# A minibinder against ribosomal protein uL29

The target was uL29, a protein of the large ribosomal subunit, from an Armatimonadota bacterium. Its site spanned two helical stretches, rich in arginine, and the loop between them.

Target sequence, possibly one domain of the protein: MKRSEFKRQIQNSSTKEIEAALAEERKNLFGFRQQISMKQLDNLRAVRESRRRIAIMLTVLRQRKAEESKEQGKK

Starting minibinder, 78 residues: SEEEAEQLYEAVLDARPVKEERFEALRAELDRMERSGEASPEEVAEVRSQVDDSRENLPNMVDLLAELRREIAAARAQ

Co-folded model of the target and the binder:
């Protein structure tokens, strides 16, 4: 999946769905670390892409939390 | 987390000499095959594909190490 398509999908997902996807991607990244330690992983682009997807999801979650705080700050 | 980034950094750094040695060995094998002319076109193409894959991974490894170093430094500055 292209990064632009991933970002769009995440922006359109619920917060609960994003949190589930984030947990899945962190699990994938852990698996990559294990493969690298065993000298079995040759595709380091996949590792970089996984880290980038995590950063996208965290950014969206952070933005949503900030927007919620603004709307609730009237009290 | 900082610990997770440090563990990944060390794993990639530890694998670096092995990947560099593999690239050099593959390149040397391809050069020998091309000079001898005894290898089939299919064998040459297979080794050339492996050289190209190995070549691409080296700059990705350098970039990943730099990205991890920056992440670790940022976490320690918190």

All structures were computed, and each change in binding reflects a model's assessment of the predicted interface rather than a measurement. Each mutant was made from the best design so far, called the baseline, and compared with it. Mutations always refer to the binder.

## Binder helix 1 and the target loop

K19R replaced a lysine that formed a salt bridge with target D42 and a hydrogen bond to the backbone of target L41. The predicted call was a large reduction in binding. The model could not place the mutant with confidence. Arginine kept the positive charge, so its broader tip may have fitted this part of the loop poorly.

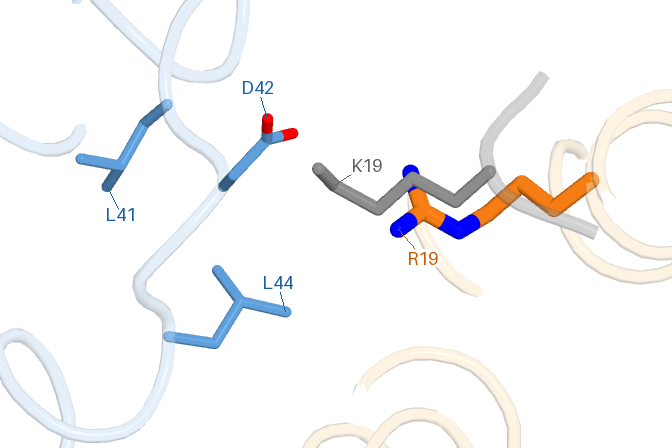
K19R laid onto the baseline pose near target L41, D42 and L44, with the old side chain gray, the new one orange and target residues blue. In every panel, a dashed line is a polar contact in that particular model; some don't hold up in repeat predictions, and the text doesn't count them.

E4D and D14W were tried together. Binder E4 had grazed target R33, and binder D14 had formed a salt bridge with target K39. Binding dropped, per the model, and no reliable pose emerged. Trading a charge pair for a bulky ring was a plausible cause, but this mutant did not separate the mutations.

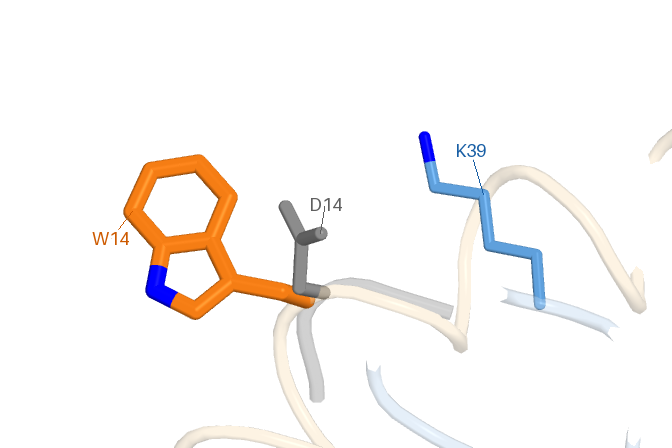
D14W beside target K39.

A15Y enlarged an alanine that rested against target K39. In the prediction, this mutant performed far better than the baseline and replaced it. The tyrosine lay against target I36, K39 and L41 and hydrogen-bonded to the L41 backbone, while binder K19 lost its own bond there. Binder E67 also gained a salt bridge with target R51. The ring probably filled space that alanine had left open, while also offering the loop a polar partner.

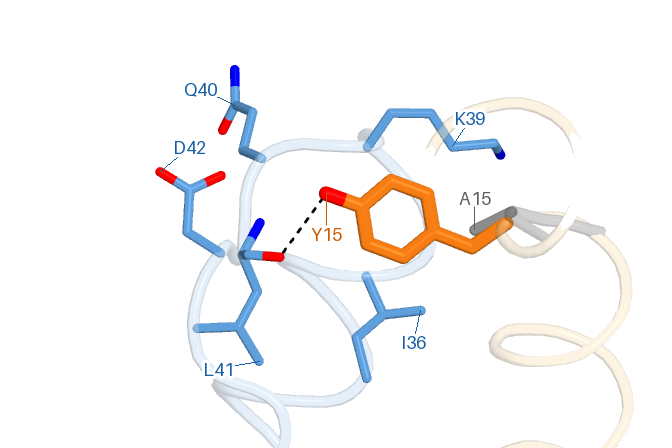
A15Y among target I36, K39, Q40, L41 and D42.

K19Y changed a lysine that now leaned on target L44. In predicted binding, the advantage went to the mutant, which became the baseline. The tyrosine only brushed target L41 and D42, while binder N57 gained packing against target L44. The benefit may have been indirect, since the ring's own contacts explained little.

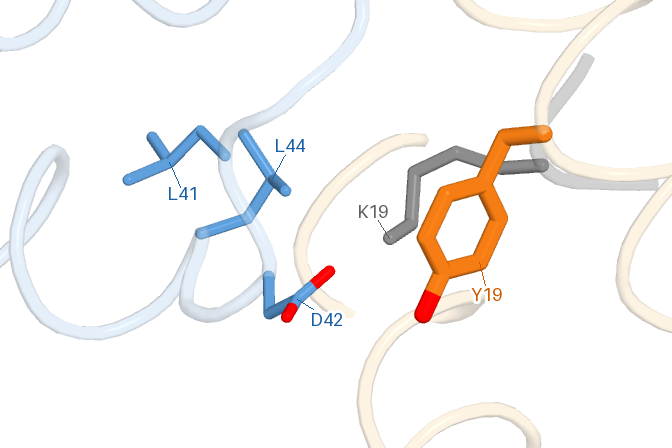
K19Y near target L41, D42 and L44.

## Binder helix 2, from target D42 to R52

E71Q removed the charge from a glutamate that formed a salt bridge with target R51. The model called for much weaker binding and gave no dependable pose. Because glutamine is nearly the same size as glutamate, the lost charge was the likely cause.

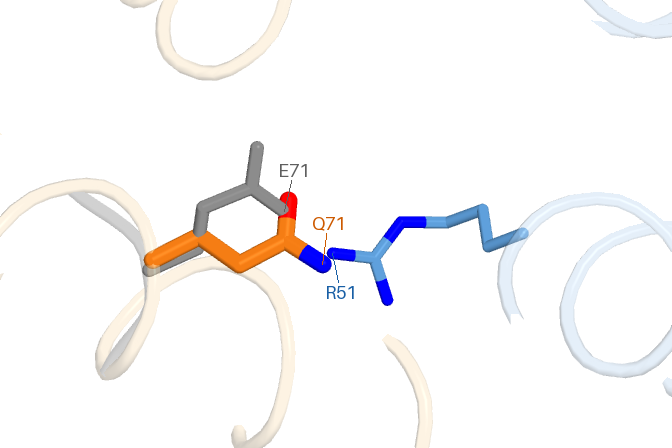
E71Q laid onto the baseline pose beside target R51.

L64Y was tried at a leucine nestled against target V47 and R48. Modelled binding fell sharply, and the mutant's placement was uncertain. A larger ring with a polar tip probably could not reproduce leucine's compact, nonpolar fit.

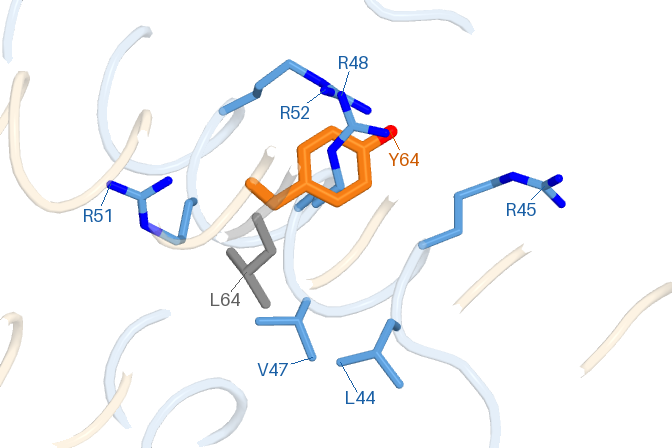
L64Y laid onto the baseline pose near target L44, R45, V47, R48, R51 and R52.

D53N and N60Q came together. Binder D53 had no consistent partner, while binder N60 lay against target L44, R45 and R48 and hydrogen-bonded to R48. The mutant was predicted to outperform the baseline, and both mutations were carried forward. Binder Q60 kept the same contacts, and binder N53 hydrogen-bonded to the backbone and side chain of target D42. Binder Y19 and N57 also gained hydrogen bonds to that aspartate. Replacing a nearby acid with an amide may have relieved repulsion, though neither mutation was tested alone.

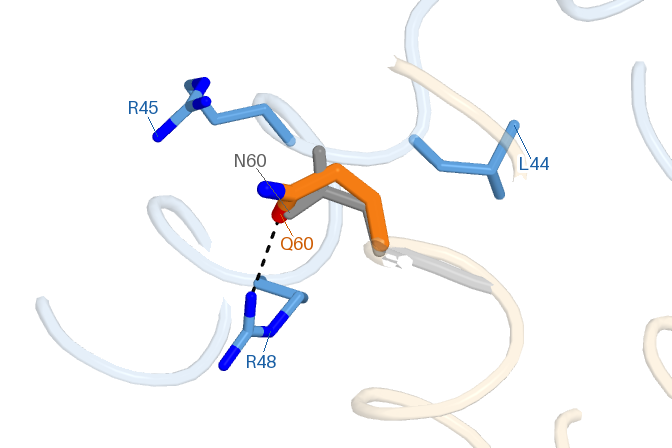
N60Q against target L44, R45 and R48.

Q60E put a charge on the glutamine that touched target L44, R45 and R48. Predicted binding was a tie, so the baseline kept Q60. The glutamate formed salt bridges with both arginines but no longer packed against target R48. The cost of stripping water from the charges may have offset the new attraction.

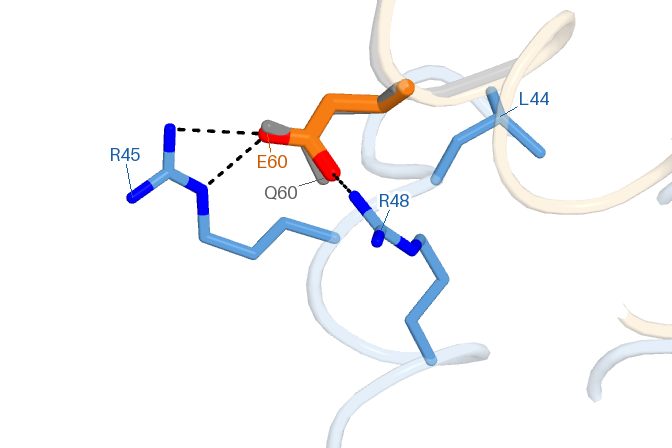
Q60E against target L44, R45 and R48.

## Binder helix 1, from target R33 to L41

A11F and D14R were paired. Binder A11 had only skimmed target R33, I36 and S37, and binder D14 now made little contact with target K39. The predicted call was a large loss of binding. The phenylalanine pressed against target R33 and S37, while the arginine hardly reached K39. Binder Y15 gained a hydrogen bond to the backbone of target K39 but lost its packing against target L41. Added bulk may have shifted the helix, or added positive charge may have suited this basic surface poorly.

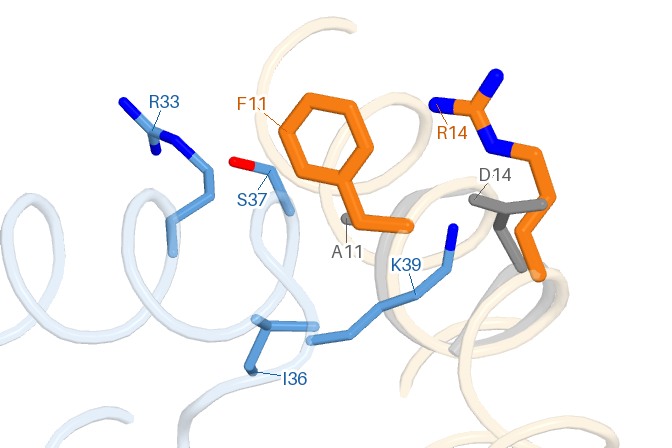
A11F and D14R near target R33, I36, S37 and K39.

Q7N shortened a glutamine that lay against target R33 and hydrogen-bonded to it. Binding held steady, per the model, and the baseline stayed. The asparagine made only glancing contact with that arginine, suggesting that the original bond contributed little.

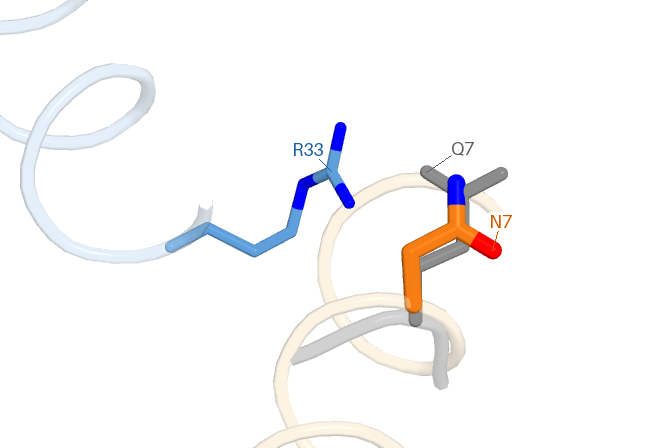
Q7N beside target R33.

Y15I and V18R changed the tyrosine that spanned target I36, K39 and L41, along with a valine that grazed K39. This mutant performed far worse than the baseline in the prediction. The isoleucine retained only target I36, and the arginine lay against the like-charged target K39. Binder Y19 and N53 lost hydrogen bonds to the target D42 side chain, with Y19 switching to the target L41 backbone. Binder R22 also lost its bond to the target K39 backbone. Both the missing ring and charge repulsion could have contributed.

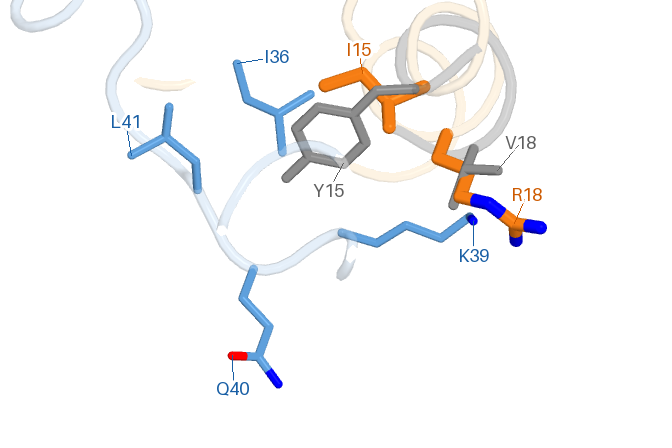
Y15I and V18R near target I36, K39, Q40 and L41.

L8A trimmed a leucine that rested on target R33. The predicted advantage went to the baseline. Alanine scarcely reached the arginine, so the leucine had probably supplied useful nonpolar packing along that long side chain.

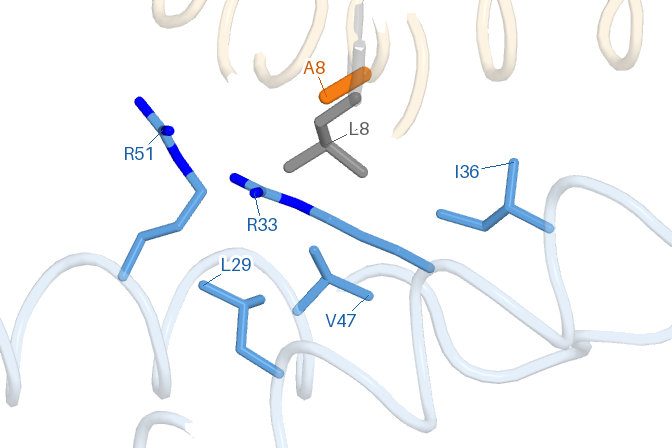
L8A with target L29, R33, I36, V47 and R51.

## Target I36, V47 and their neighbours

L64E introduced an acid where leucine met target V47 and R48. The predicted call was greatly reduced binding, with no trustworthy pose. Despite the nearby arginines, this position appeared to need a nonpolar side chain of about leucine's size, consistent with L64Y.

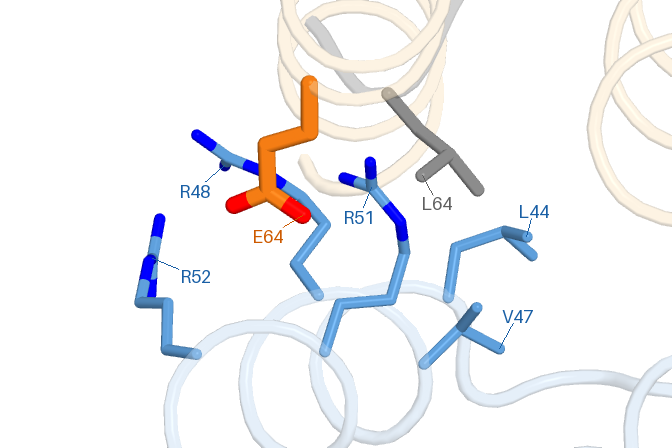
L64E laid onto the baseline pose near target L44, V47, R48, R51 and R52.

V12W and E71D were tried together, altering a valine that packed against target I36 and the glutamate paired with target R51. Binding dropped steeply, per the model, and the complex had no well-defined arrangement. Tryptophan may have crowded the interface, or aspartate may have been too short for the salt bridge.

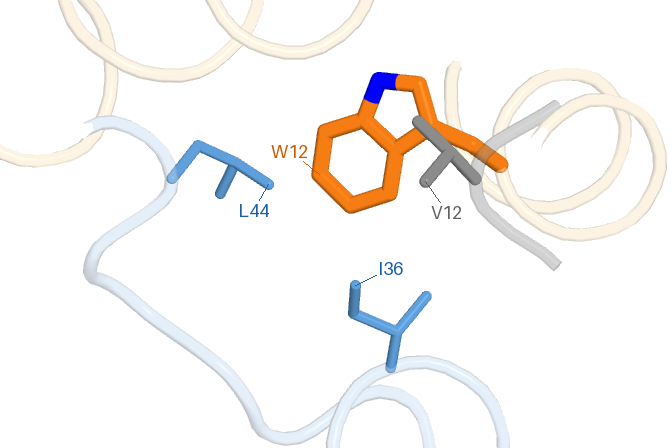
V12W laid onto the baseline pose near target I36 and L44.

## Along the face of binder helix 1

R22W replaced an arginine that lay along target K39 and hydrogen-bonded to its backbone. The mutant was predicted to perform far worse than the baseline. Tryptophan found no lasting contact, and binder N53 lost its bond to the target D42 backbone, although binder L64 gained packing against target R51. The arginine had probably helped hold the target loop against the binder.

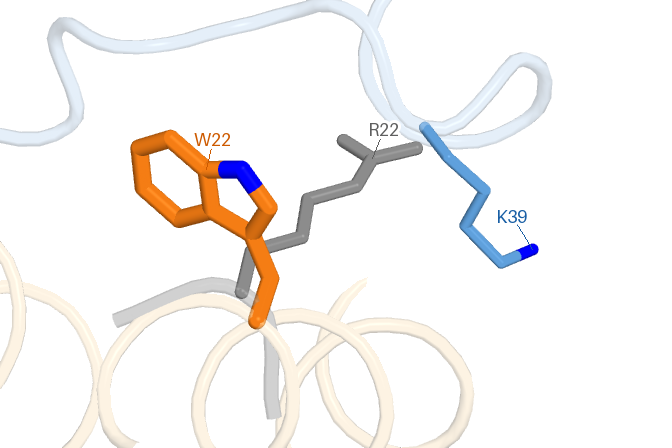
R22W beside target K39.

E4D, now on its own, shortened a glutamate with no regular target contact. The computed comparison was a tie, and the baseline was kept. The aspartate merely brushed target R33. This pointed to D14W as the cause of the earlier paired loss, although the baseline had changed since then.

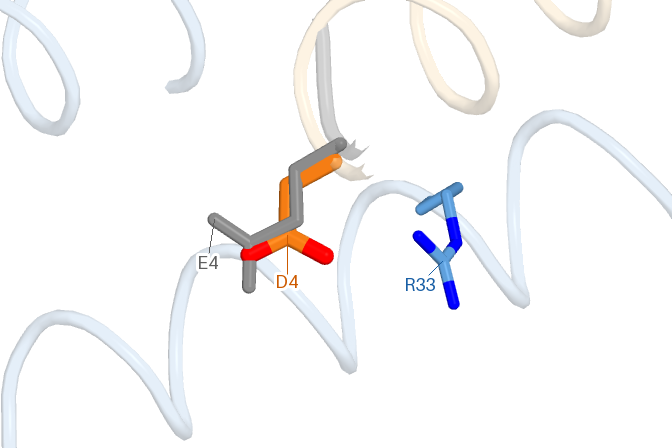
E4D near target R33.

V12W alone enlarged the valine that sat against target I36. The predicted call was a large reduction in binding, without a credible pose. The tryptophan was therefore damaging by itself, probably through crowding, and the effect of E71D remained unknown.

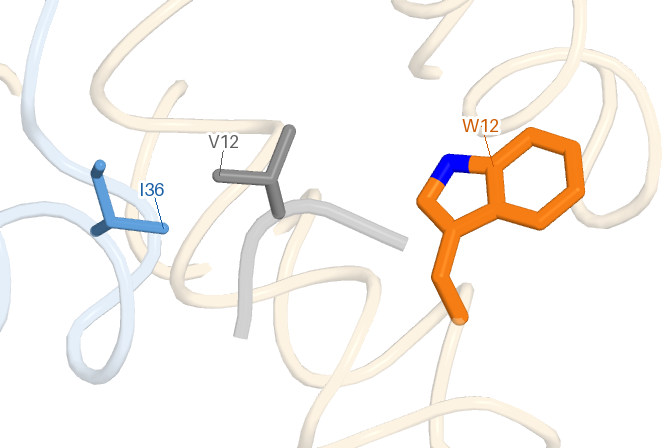
V12W laid onto the baseline pose beside target I36.

## The whole interface

The best design carried A15Y, K19Y, D53N and N60Q. It had a confidently modelled interface and was predicted to bind far better than the start.

Final sequence: SEEEAEQLYEAVLDYRPVYEERFEALRAELDRMERSGEASPEEVAEVRSQVDNSRENLPQMVDLLAELRREIAAARAQ

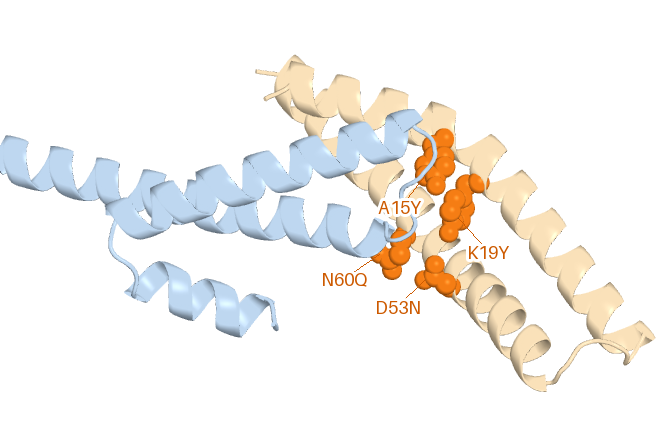
The final complex, with the target pale blue, the binder pale orange and the side chains changed by A15Y, K19Y, D53N and N60Q as orange spheres.

At the target loop, the predictions favored tyrosine at binder position 15, combining broad packing with a backbone hydrogen bond, supported by binder Y19 and R22. The amides N53 and Q60 were favored as a pair, facing target D42 and the L44–R48 stretch respectively. Modest nonpolar side chains suited binder positions 8, 12 and 64: leucine against target R33, valine against I36, and leucine against V47 and R48. Binder position 71 appeared to need its negative charge opposite target R51.

The predictions argued against tryptophan at binder positions 12 and 22, tyrosine or glutamate at 64, alanine at 8 and arginine at 19. Added arginines near target K39 were also suspect, though tested only alongside other mutations. Even on this basic surface, extra salt bridges at binder position 60 brought no predicted gain, so the model seemed to favor close fit and well-placed hydrogen bonds over additional negative charge.